Reading a minibinder interface on a histidine kinase domain

The surface our binder covers is mostly helix. A short, largely polar loop leads into a helix where glycines and an alanine leave shallow spaces among larger side chains, and part of another helix lies alongside. It belongs to a histidine kinase domain-containing protein from Anaerobacillus alkalilacustris, and the sequence shown may be just one domain of that protein.

Target sequence: MFNMRETCQELAPPLLSEMGLEQALQDLVEKFKLRSNSKLNIKIVESPNPLLNNDYKLVIYRIVQELLNNANKHAKATEVTILIQINDKNLKLSYQDNGVGTDLSLISTDRKKIGLVGMAGRVHSVGGHMKFNSEPNKGMIVQAEIPLK

Starting binder, three helices and 83 residues: SSEILRRLRYFDLIMDLLERLEDLQERYEEESAREGGDEEARRRRRELVARALAIIIKYIETGPDEEETLREIREIIEEFLRQ

Co-folded model of the target and the binder:
């Protein structure tokens, strides 16, 4: 969740600039597993793309961070799946959980929906788009596509 | 690219302002619940927070100018603080 107090305490991770996106995401995975009993399945399928610069990597890192935070705090899921696919044209991210879900028609009235708005806005800022699908008790599906230019 | 970085920084600033506004709103609601307060001011503050979120959703859906969005959010915060 994008919360000013928590966000101000979270700086850009040095691991991202030093060891790259995959290692930074594995660090998020390890932290999630320490806090959660949910099974986390994450897969990164990467073809080298010289256009995948640090701005894109930071957006992806923040999106995964927020998705895992939401899963831990709100979803009550037993299973979480993230697939990240990077090719010569774009990056695609898929997230799915089997948790409690939410009524997306009320997006303007719920603080956990502010986190969804923040993720979508960041994807938009780098020229991508993000879609959310959820209903109460149907889990959450999040899909993002970012053209790498 | 400098354009991507500029857009990301503007959006981060906009979201930071929204989160600060939400935090202020929560404090005012708690104080009003304990001490009683001006019901018109409470209603206006709730309306301003809802309007700020709607502006950000519009930006995401249509892609309006980041500078204009930031200006609109700042104006809402100024009105909120006058309540």
């Amino acid at each position: 969740m994008f919360n000013m107090r928590e966000t101000c305490q979270e700086l850009a991770p040095p691991l991202l600039s030093e060891m790259g996106l995959e290692q930074a995401l594995q660090d998020l995975v390890e932290k999630f597993k320490l806090r959660s009993n949910s099974k986390l399945n994450i897969k990164i399928v990467e073809s080298p793309n010289p256009l995948l610069n640090n701005d894109y990597k930071l957006v992806i890192y923040r999106i995964v961070q927020e998705l895992l935070n939401n899963a831990n705090k709100h979803a009550k899921a037993t299973e979480v799946t993230i697939l990240i696919q990077i090719n010569d044209k774009n990056l695609k991210l898929s997230y799915q959980d089997n948790g409690v879900g939410t009524d997306l028609s009320l997006i303007s009235t719920d603080r956990k929906k502010i986190g969804l708005v923040g993720m979508a806005g960041r994807v938009h800022s780098v020229g991508g788009h993000m879609k959310f699908n959820s209903e109460p008790n149907k889990g959450m599906i999040v899909q993002a596509e970012i053209p790498l230019k | 690219s400098s354009e991507i970085l500029r857009r990301l920084r503007y959006f981060d600033l906009i979201m930071d302002l929204l989160e600060r506004l939400e935090d202020l709103q929560e404090r005012y609601e708690e104080e009003s619940a304990r001490e009683g307060g001006d019901e018109e001011a409470r209603r206006r503050r709730r309306e301003l927070v809802a309007r700020a979120l709607a502006i950000i959703i519009k930006y995401i859906e249509t892609g309006p100018d980041e500078e204009e969005t930031l200006r609109e959010i700042r104006e809402i915060i100024e009105e909120f603080l006058r309540q």

Every structure and outcome here is a model's prediction, and none has been checked by experiment.

At the outset, the binder's first helix lays Ile4, Leu8, Phe11, Met15 and Leu18 along the target, while its Asp12 and Asp23 form salt bridges with the target's Arg122 and Arg111. The second helix adds further packing. Each step edits the working design, meaning the best binder so far, and is judged against it. Edited residues always belong to the binder.

1. Does changing Leu53 to Ser gain or lose predicted affinity? It loses affinity. Leu53, in the second helix, rests against the target's loop at Ser108, and with serine there the model cannot place the binder reliably. A small polar side chain probably leaves too little surface to lean on that loop. We keep leucine.

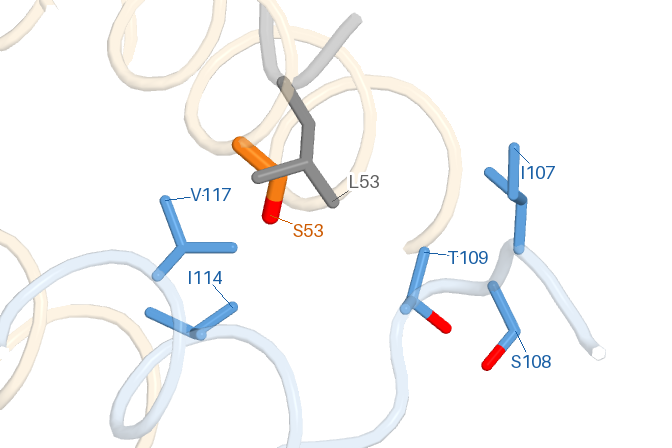
Leu53 to Ser near the target's Ser108, Thr109 and Val117, with the old side chain gray, the new one orange and target residues blue. Dashes in these pictures mark polar contacts in a single prediction; a bond that most other predictions lack is treated as absent in the text.

2. How is the computed favorability of binding affected by Arg7 to Lys together with Tyr59 to Met? It goes down. Arg7, in the first helix, packs against the target's Ser125 and hydrogen-bonds to its backbone, while Tyr59, in the second, lies on the target's His124. The variant has no dependable placement. Lysine offers fewer hydrogen-bond donors and methionine has no ring, but we cannot divide the blame. Both are dropped.

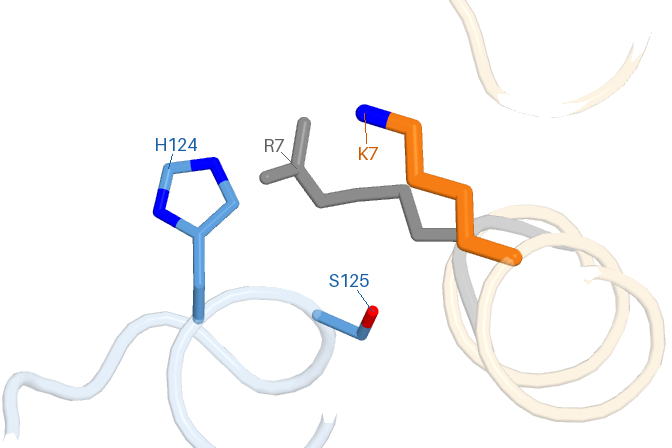
Arg7 to Lys beside the target's His124 and Ser125.

3. True or false: Glu19 to Asp is predicted to favor binding? False; it is predicted to disfavor it. Glu19, in the first helix, only grazes the target's Asn3, Arg111 and Ile114, yet shortening it leaves the binder's position uncertain. Such faint contacts explain little, although aspartate's poorer fit to helices may contribute. Glutamate stays.

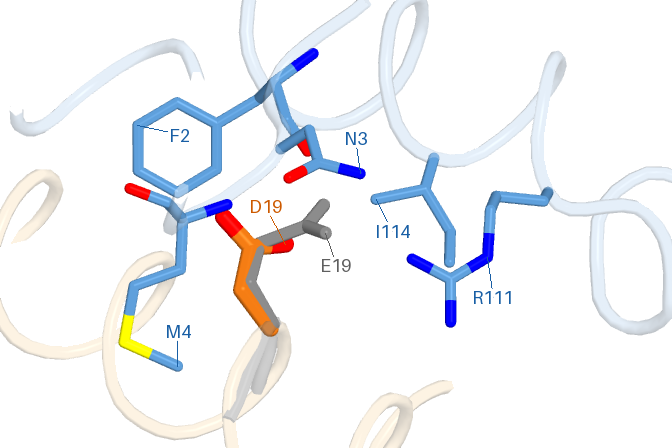
Glu19 to Asp, with the variant laid onto the earlier design's pose, near the target's Asn3, Arg111 and Ile114.

4. Would you expect Tyr59 to Phe to gain or lose affinity? The prediction is a loss. The ring that meets the target's His124 survives and only the hydroxyl goes, but no trustworthy pose emerges. Methionine also lacks that hydroxyl, so a polar tip may matter, though we see no hydrogen bond to the target that would account for it. Tyrosine remains.

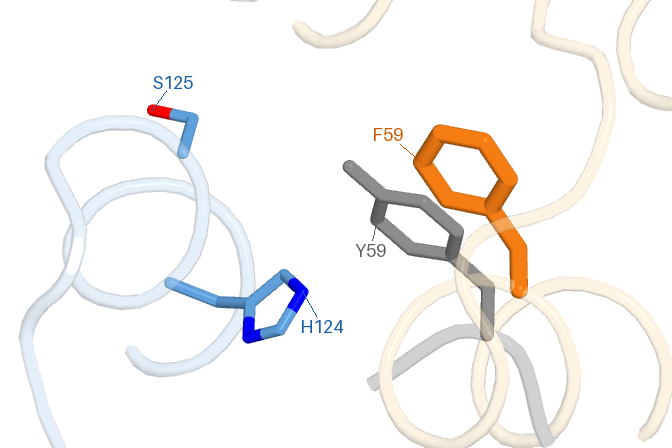
Tyr59 to Phe beside the target's His124 and Ser125.

5. What does Asp16 to Glu do to the modelled favorability of binding? It leaves it about the same. Asp16, in the first helix, has no lasting contact with the target, and the longer glutamate just brushes the target's Thr7. The same charge at the edge of the interface seems to change little, so the working design stands.

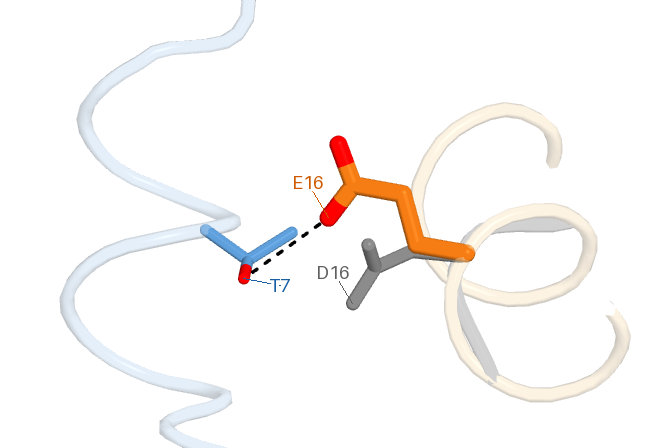
Asp16 to Glu, with the old binder laid onto the new pose, near the target's Thr7.

6. True or false: the model has Glu22 to His favoring binding? True, and by a large margin. Glu22, in the first helix, packs only against the target's Ile114. Histidine keeps that contact, extends to the target's Asp110 and Arg111, and hydrogen-bonds to the backbone of its Thr109. A ring that can both pack and hydrogen-bond appears to suit this loop, and removing an acid near Asp110 may help. Although the binder's Ile4 slips off the target's Val126, His22 enters the working design.

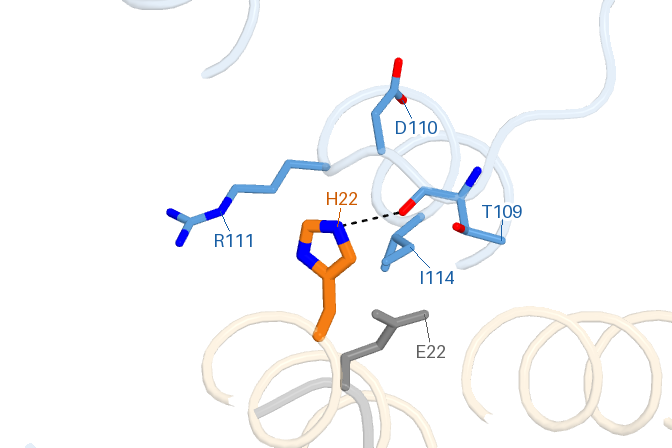
Glu22 to His among the target's Thr109, Asp110, Arg111 and Ile114.

7. Is affinity predicted to rise or fall with Met15 to Leu plus Glu26 to Trp? It falls sharply. Both sit in the first helix, where Met15 covers the target's Ile114 and Gly118 and Glu26 has no steady partner. The model no longer settles on a pose. Branched leucine may fit that shallow spot less well than flexible methionine, or tryptophan may be too bulky; this pair cannot tell us which. Neither is kept.

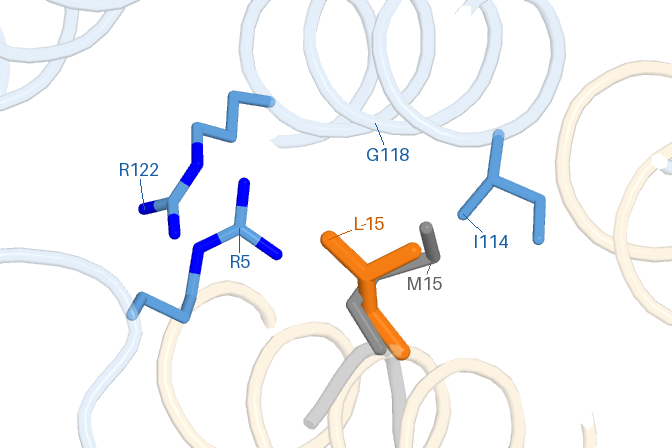
Met15 to Leu near the target's Ile114, Gly118 and Arg122.

8. How does the predicted favorability of binding respond to Ile57 to Tyr? It drops a long way. Both side chains pack from the second helix onto the target's Val117, but other contacts shift. The binder's Ile4, Leu5 and Ile56 gain some, while its Leu8, Met15 and His22 lose the target's Ser125, Ile114 and Asp110, respectively. The larger ring plausibly pushes the binder into a poorer seating, and we retain isoleucine.

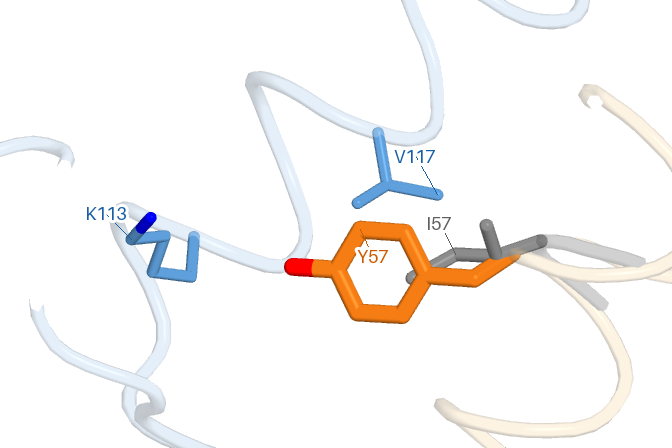
Ile57 to Tyr beside the target's Lys113 and Val117.

9. True or false: Leu5 to Arg should favor binding, according to the prediction? True. Leu5, early in the first helix, hardly reaches the target's Asp55, whereas arginine packs against it and forms a salt bridge. The binder's Ile4 also picks up the target's Tyr56 and Val126, and its Ile60 picks up Ala120. Giving the acid a positive partner likely steadies this end of the helix. Arg5 is carried forward.

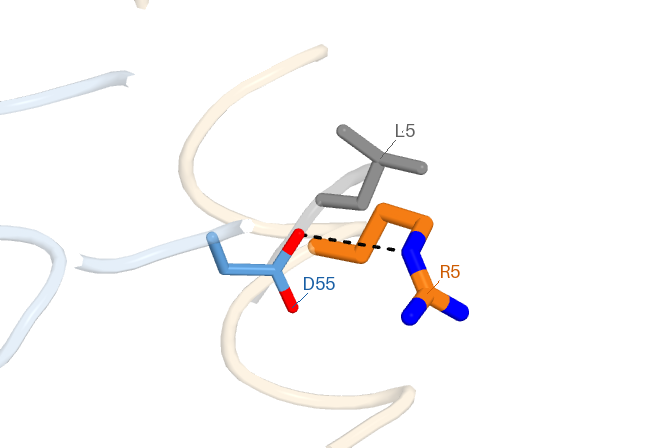
Leu5 to Arg beside the target's Asp55.

10. Do Arg5 to Glu and Leu53 to Lys together gain or lose computed affinity? They lose a great deal. Arg5 pairs with the target's Asp55, and Leu53 now packs on the target's Thr109, Lys113 and Val117. The variant cannot be placed with confidence. Each edit would bring like charges together, glutamate by Asp55 and lysine by Lys113, so either could be responsible. Both are discarded.

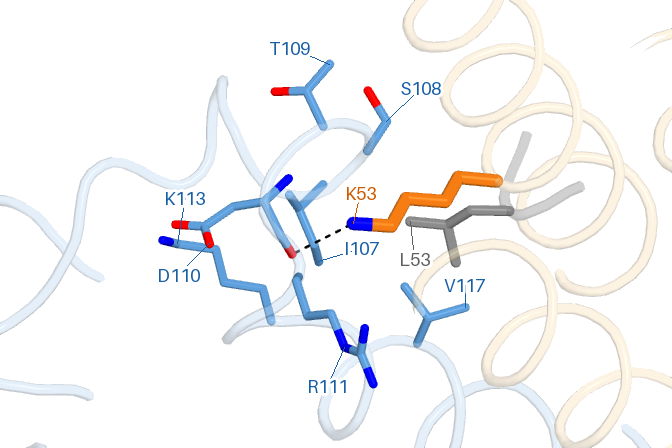
Leu53 to Lys near the target's Thr109, Lys113 and Val117.

11. Where does Ser1 to Gly take the modelled favorability of binding? It stays essentially level. At the binder's very tip, serine and glycine alike only skim the target's Asn53 and Asp55, so there seems little to win or lose. The working design keeps serine.

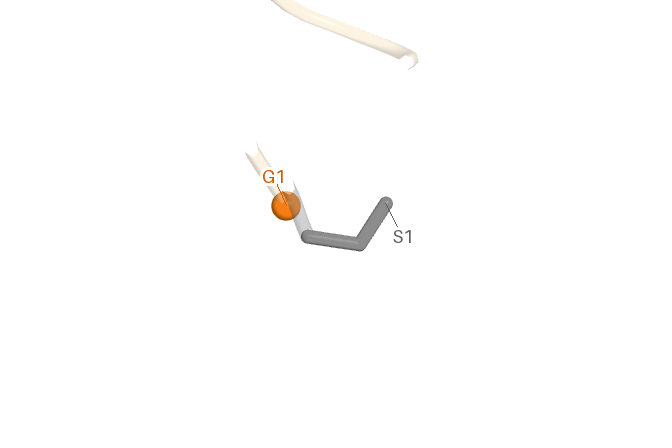
Ser1 to Gly, with no target residue close enough to be drawn.

12. True or false: Glu19 to Pro with Arg20 to Ile is expected to favor binding? False; the pair is expected to disfavor it strongly. Glu19 lightly touches the target's Arg111 and Ile114, Arg20 lightly touches its Glu6, and the variant has no reliable pose. Proline lacks the backbone hydrogen a helix needs and may distort the first helix, though isoleucine's share is unknown. We take neither.

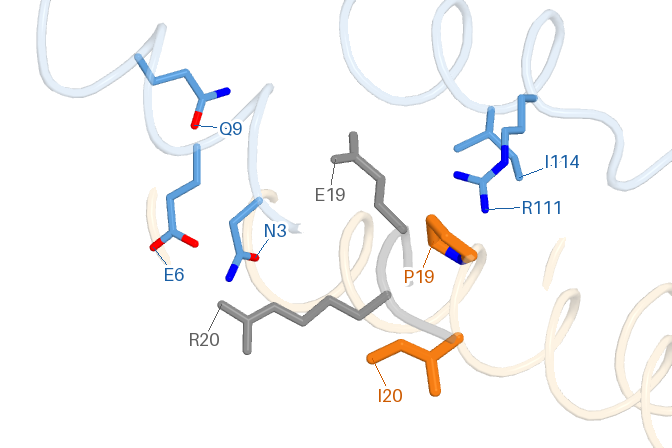
Glu19 to Pro and Arg20 to Ile near the target's Glu6, Arg111 and Ile114.

13. With Asp16 to Arg and Leu18 to Asn, does predicted affinity grow or shrink? It shrinks greatly. Asp16 now lies near a like charge, the target's Glu6, which arginine could in principle complement. Leu18, however, packs on the target's Ile114, and polar asparagine is a poor substitute for that hydrophobic contact. This may be why the binder's placement becomes uncertain, but neither edit is tested alone, and both are set aside.

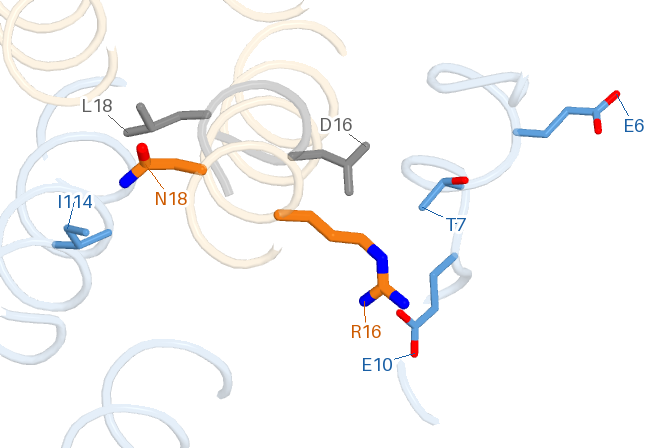
Asp16 to Arg and Leu18 to Asn near the target's Glu6, Thr7, Glu10 and Ile114.

14. How is the computed favorability of binding affected by Leu70 to Arg? It goes down. This third-helix position has no steady contact with the target before or after, though the binder's distant Ile4 loses the target's Tyr56. The contacts offer no direct explanation; perhaps arginine disturbs the binder's own packing. Leucine stays.

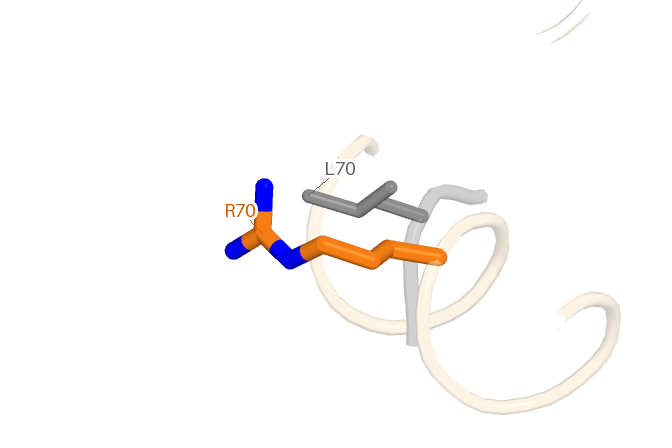
Leu70 to Arg, with no target residue near enough to show.

15. True or false: Ala50 to Glu combined with Gly63 to Asp is predicted to favor binding? True. In the second helix, Ala50 grazes the target's Thr109, and glutamate brushes Ile107 and Ser108 as well. In the loop after that helix, Gly63 scarcely meets the target's His124, while aspartate hydrogen-bonds to it. The binder's Glu26 also gains a salt bridge with the target's Arg111. These polar links may explain the gain, but neither edit can claim it alone. Both join the working design.

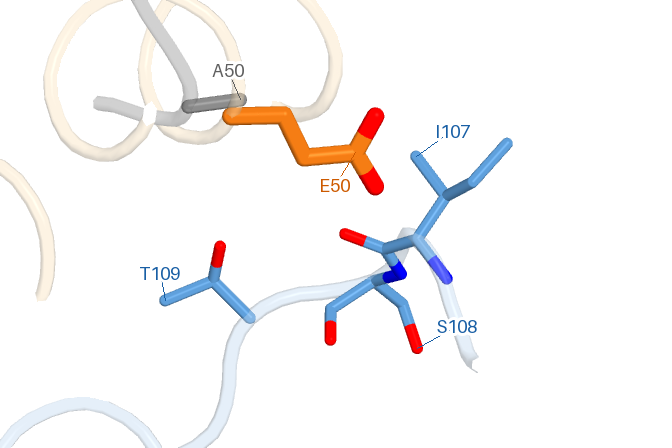
Ala50 to Glu beside the target's Ile107, Ser108 and Thr109.

16. Does Ile60 to Leu gain or lose affinity in the model? It loses heavily. Ile60, late in the second helix, packs on the target's Ala120, Gly121 and His124 and makes a backbone hydrogen bond with that histidine. Leucine touches the same residues but loses the bond. The exact shape of the side chain, beyond being hydrophobic, seems to set how closely the helices meet. We keep isoleucine.

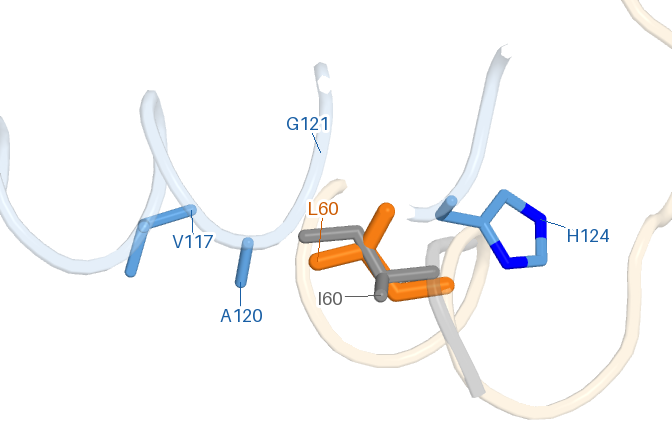
Ile60 to Leu against the target's Ala120, Gly121 and His124.

17. What happens to the predicted favorability of binding with Ile4 to Gln and Gln25 to Phe? It declines. In the first helix, Ile4 packs on the target's Asp55 and Val126; glutamine packs on Tyr56 and Val126 and hydrogen-bonds to both, the latter through its backbone. Phe25 reaches the target's Thr109, where Gln25 has no steady contact. The binder's His22 and Asp63 add contacts too, but its Leu53 loses the target's Thr109 and Lys113. The new contacts apparently fail to repay the lost packing, and both edits are dropped.

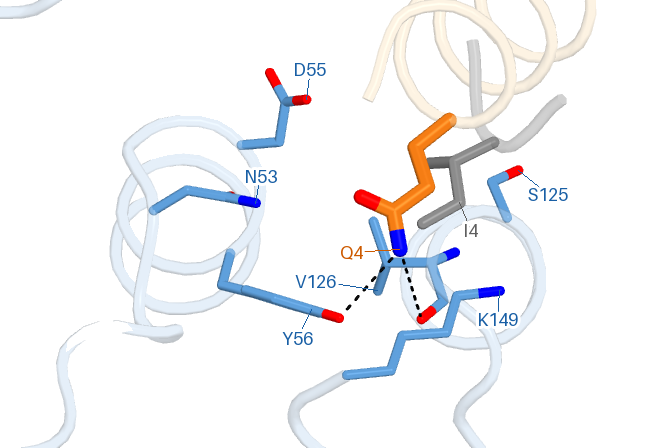
Ile4 to Gln near the target's Asp55, Tyr56 and Val126.

18. True or false: the calculation has Leu17 to Glu plus Glu66 to Ala favoring binding? False; predicted binding is far weaker. These positions, in the first and third helices, make no steady target contact in either form. The binder's Met15 loses the target's Ile114, while its Arg7, His22 and Ile60 gain contacts. That hardly explains so large a drop, and an effect on the binder's own fold is only a guess. Neither edit is adopted.

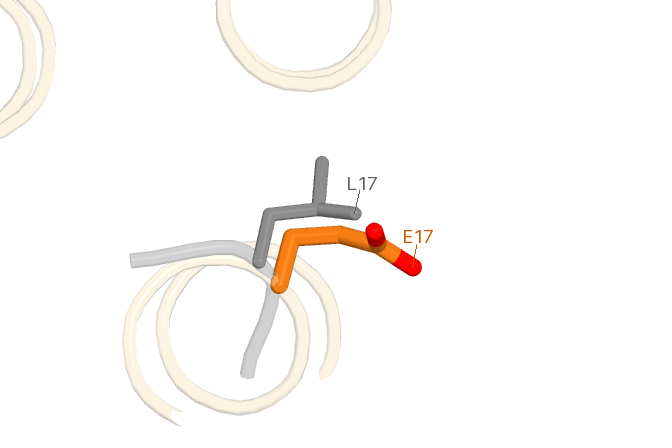
Leu17 to Glu, with no target residue within drawing distance.

19. Should we expect more or less affinity from Ser1 to Thr with Ile60 to Glu? Much less is predicted. Threonine, like serine, just skims the target's Asp55. Glutamate still touches the target's His124 but gives up Ala120, Gly121 and the backbone hydrogen bond. The binder's Ile56 gains a contact, while its Arg7, Glu26 and Leu53 lose interactions. Steps 11 and 16 suggest position 60 as the likelier cause, with a charge ill suited to that snug patch. The working design is unchanged.

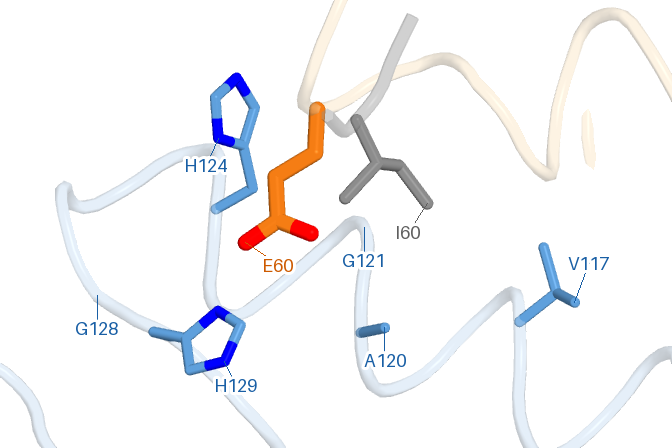
Ile60 to Glu near the target's Ala120, Gly121 and His124.

The best design overall comes from step 15 and carries Leu5 to Arg, Glu22 to His, Ala50 to Glu and Gly63 to Asp. It is predicted to bind far better than the starting design, with a confidently modelled interface.

Final binder sequence: SSEIRRRLRYFDLIMDLLERLHDLQERYEEESAREGGDEEARRRRRELVERALAIIIKYIETDPDEEETLREIREIIEEFLRQ

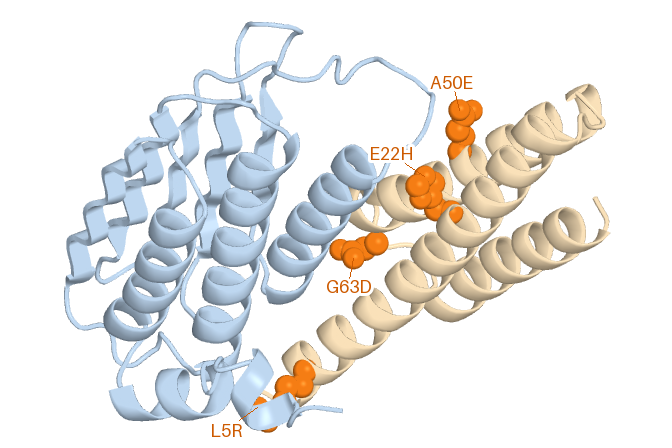
The whole final complex, with the target pale blue, the binder pale orange and side chains that differ from the start as orange spheres.

So what does this target want? The predictions favor a closely fitted hydrophobic center. The binder's Phe11 and Met15 cover the shallow stretch around the target's Gly118, its Leu18 meets Ile114, and its Ile4 and Leu8 meet Val126. From the second helix, Leu53 and Ile57 rest on the target's Val117, and Ile60 fits over Ala120 and Gly121.

Around that center, they favor matched polar partners: the binder's Arg5 for the target's Asp55, Asp12 for Arg122, Asp23 and Glu26 for Arg111, and Arg7 and Asp63 for hydrogen bonds around His124 and Ser125. Histidine at binder position 22, against the target's Asp110, Arg111 and Ile114, brings the largest predicted gain, although its hydrogen bond to Thr109 comes and goes.

They disfavor small or charged replacements for the binder's Leu53, extra bulk at 57, and even a close relative of isoleucine at 60. Like charges facing each other and proline within a helix are suspect, though tried only in paired edits. Finally, the predictions favor leaving the binder's Glu19, Tyr59 and Leu70 alone, a reminder that a residue with little visible contact is not necessarily free to change.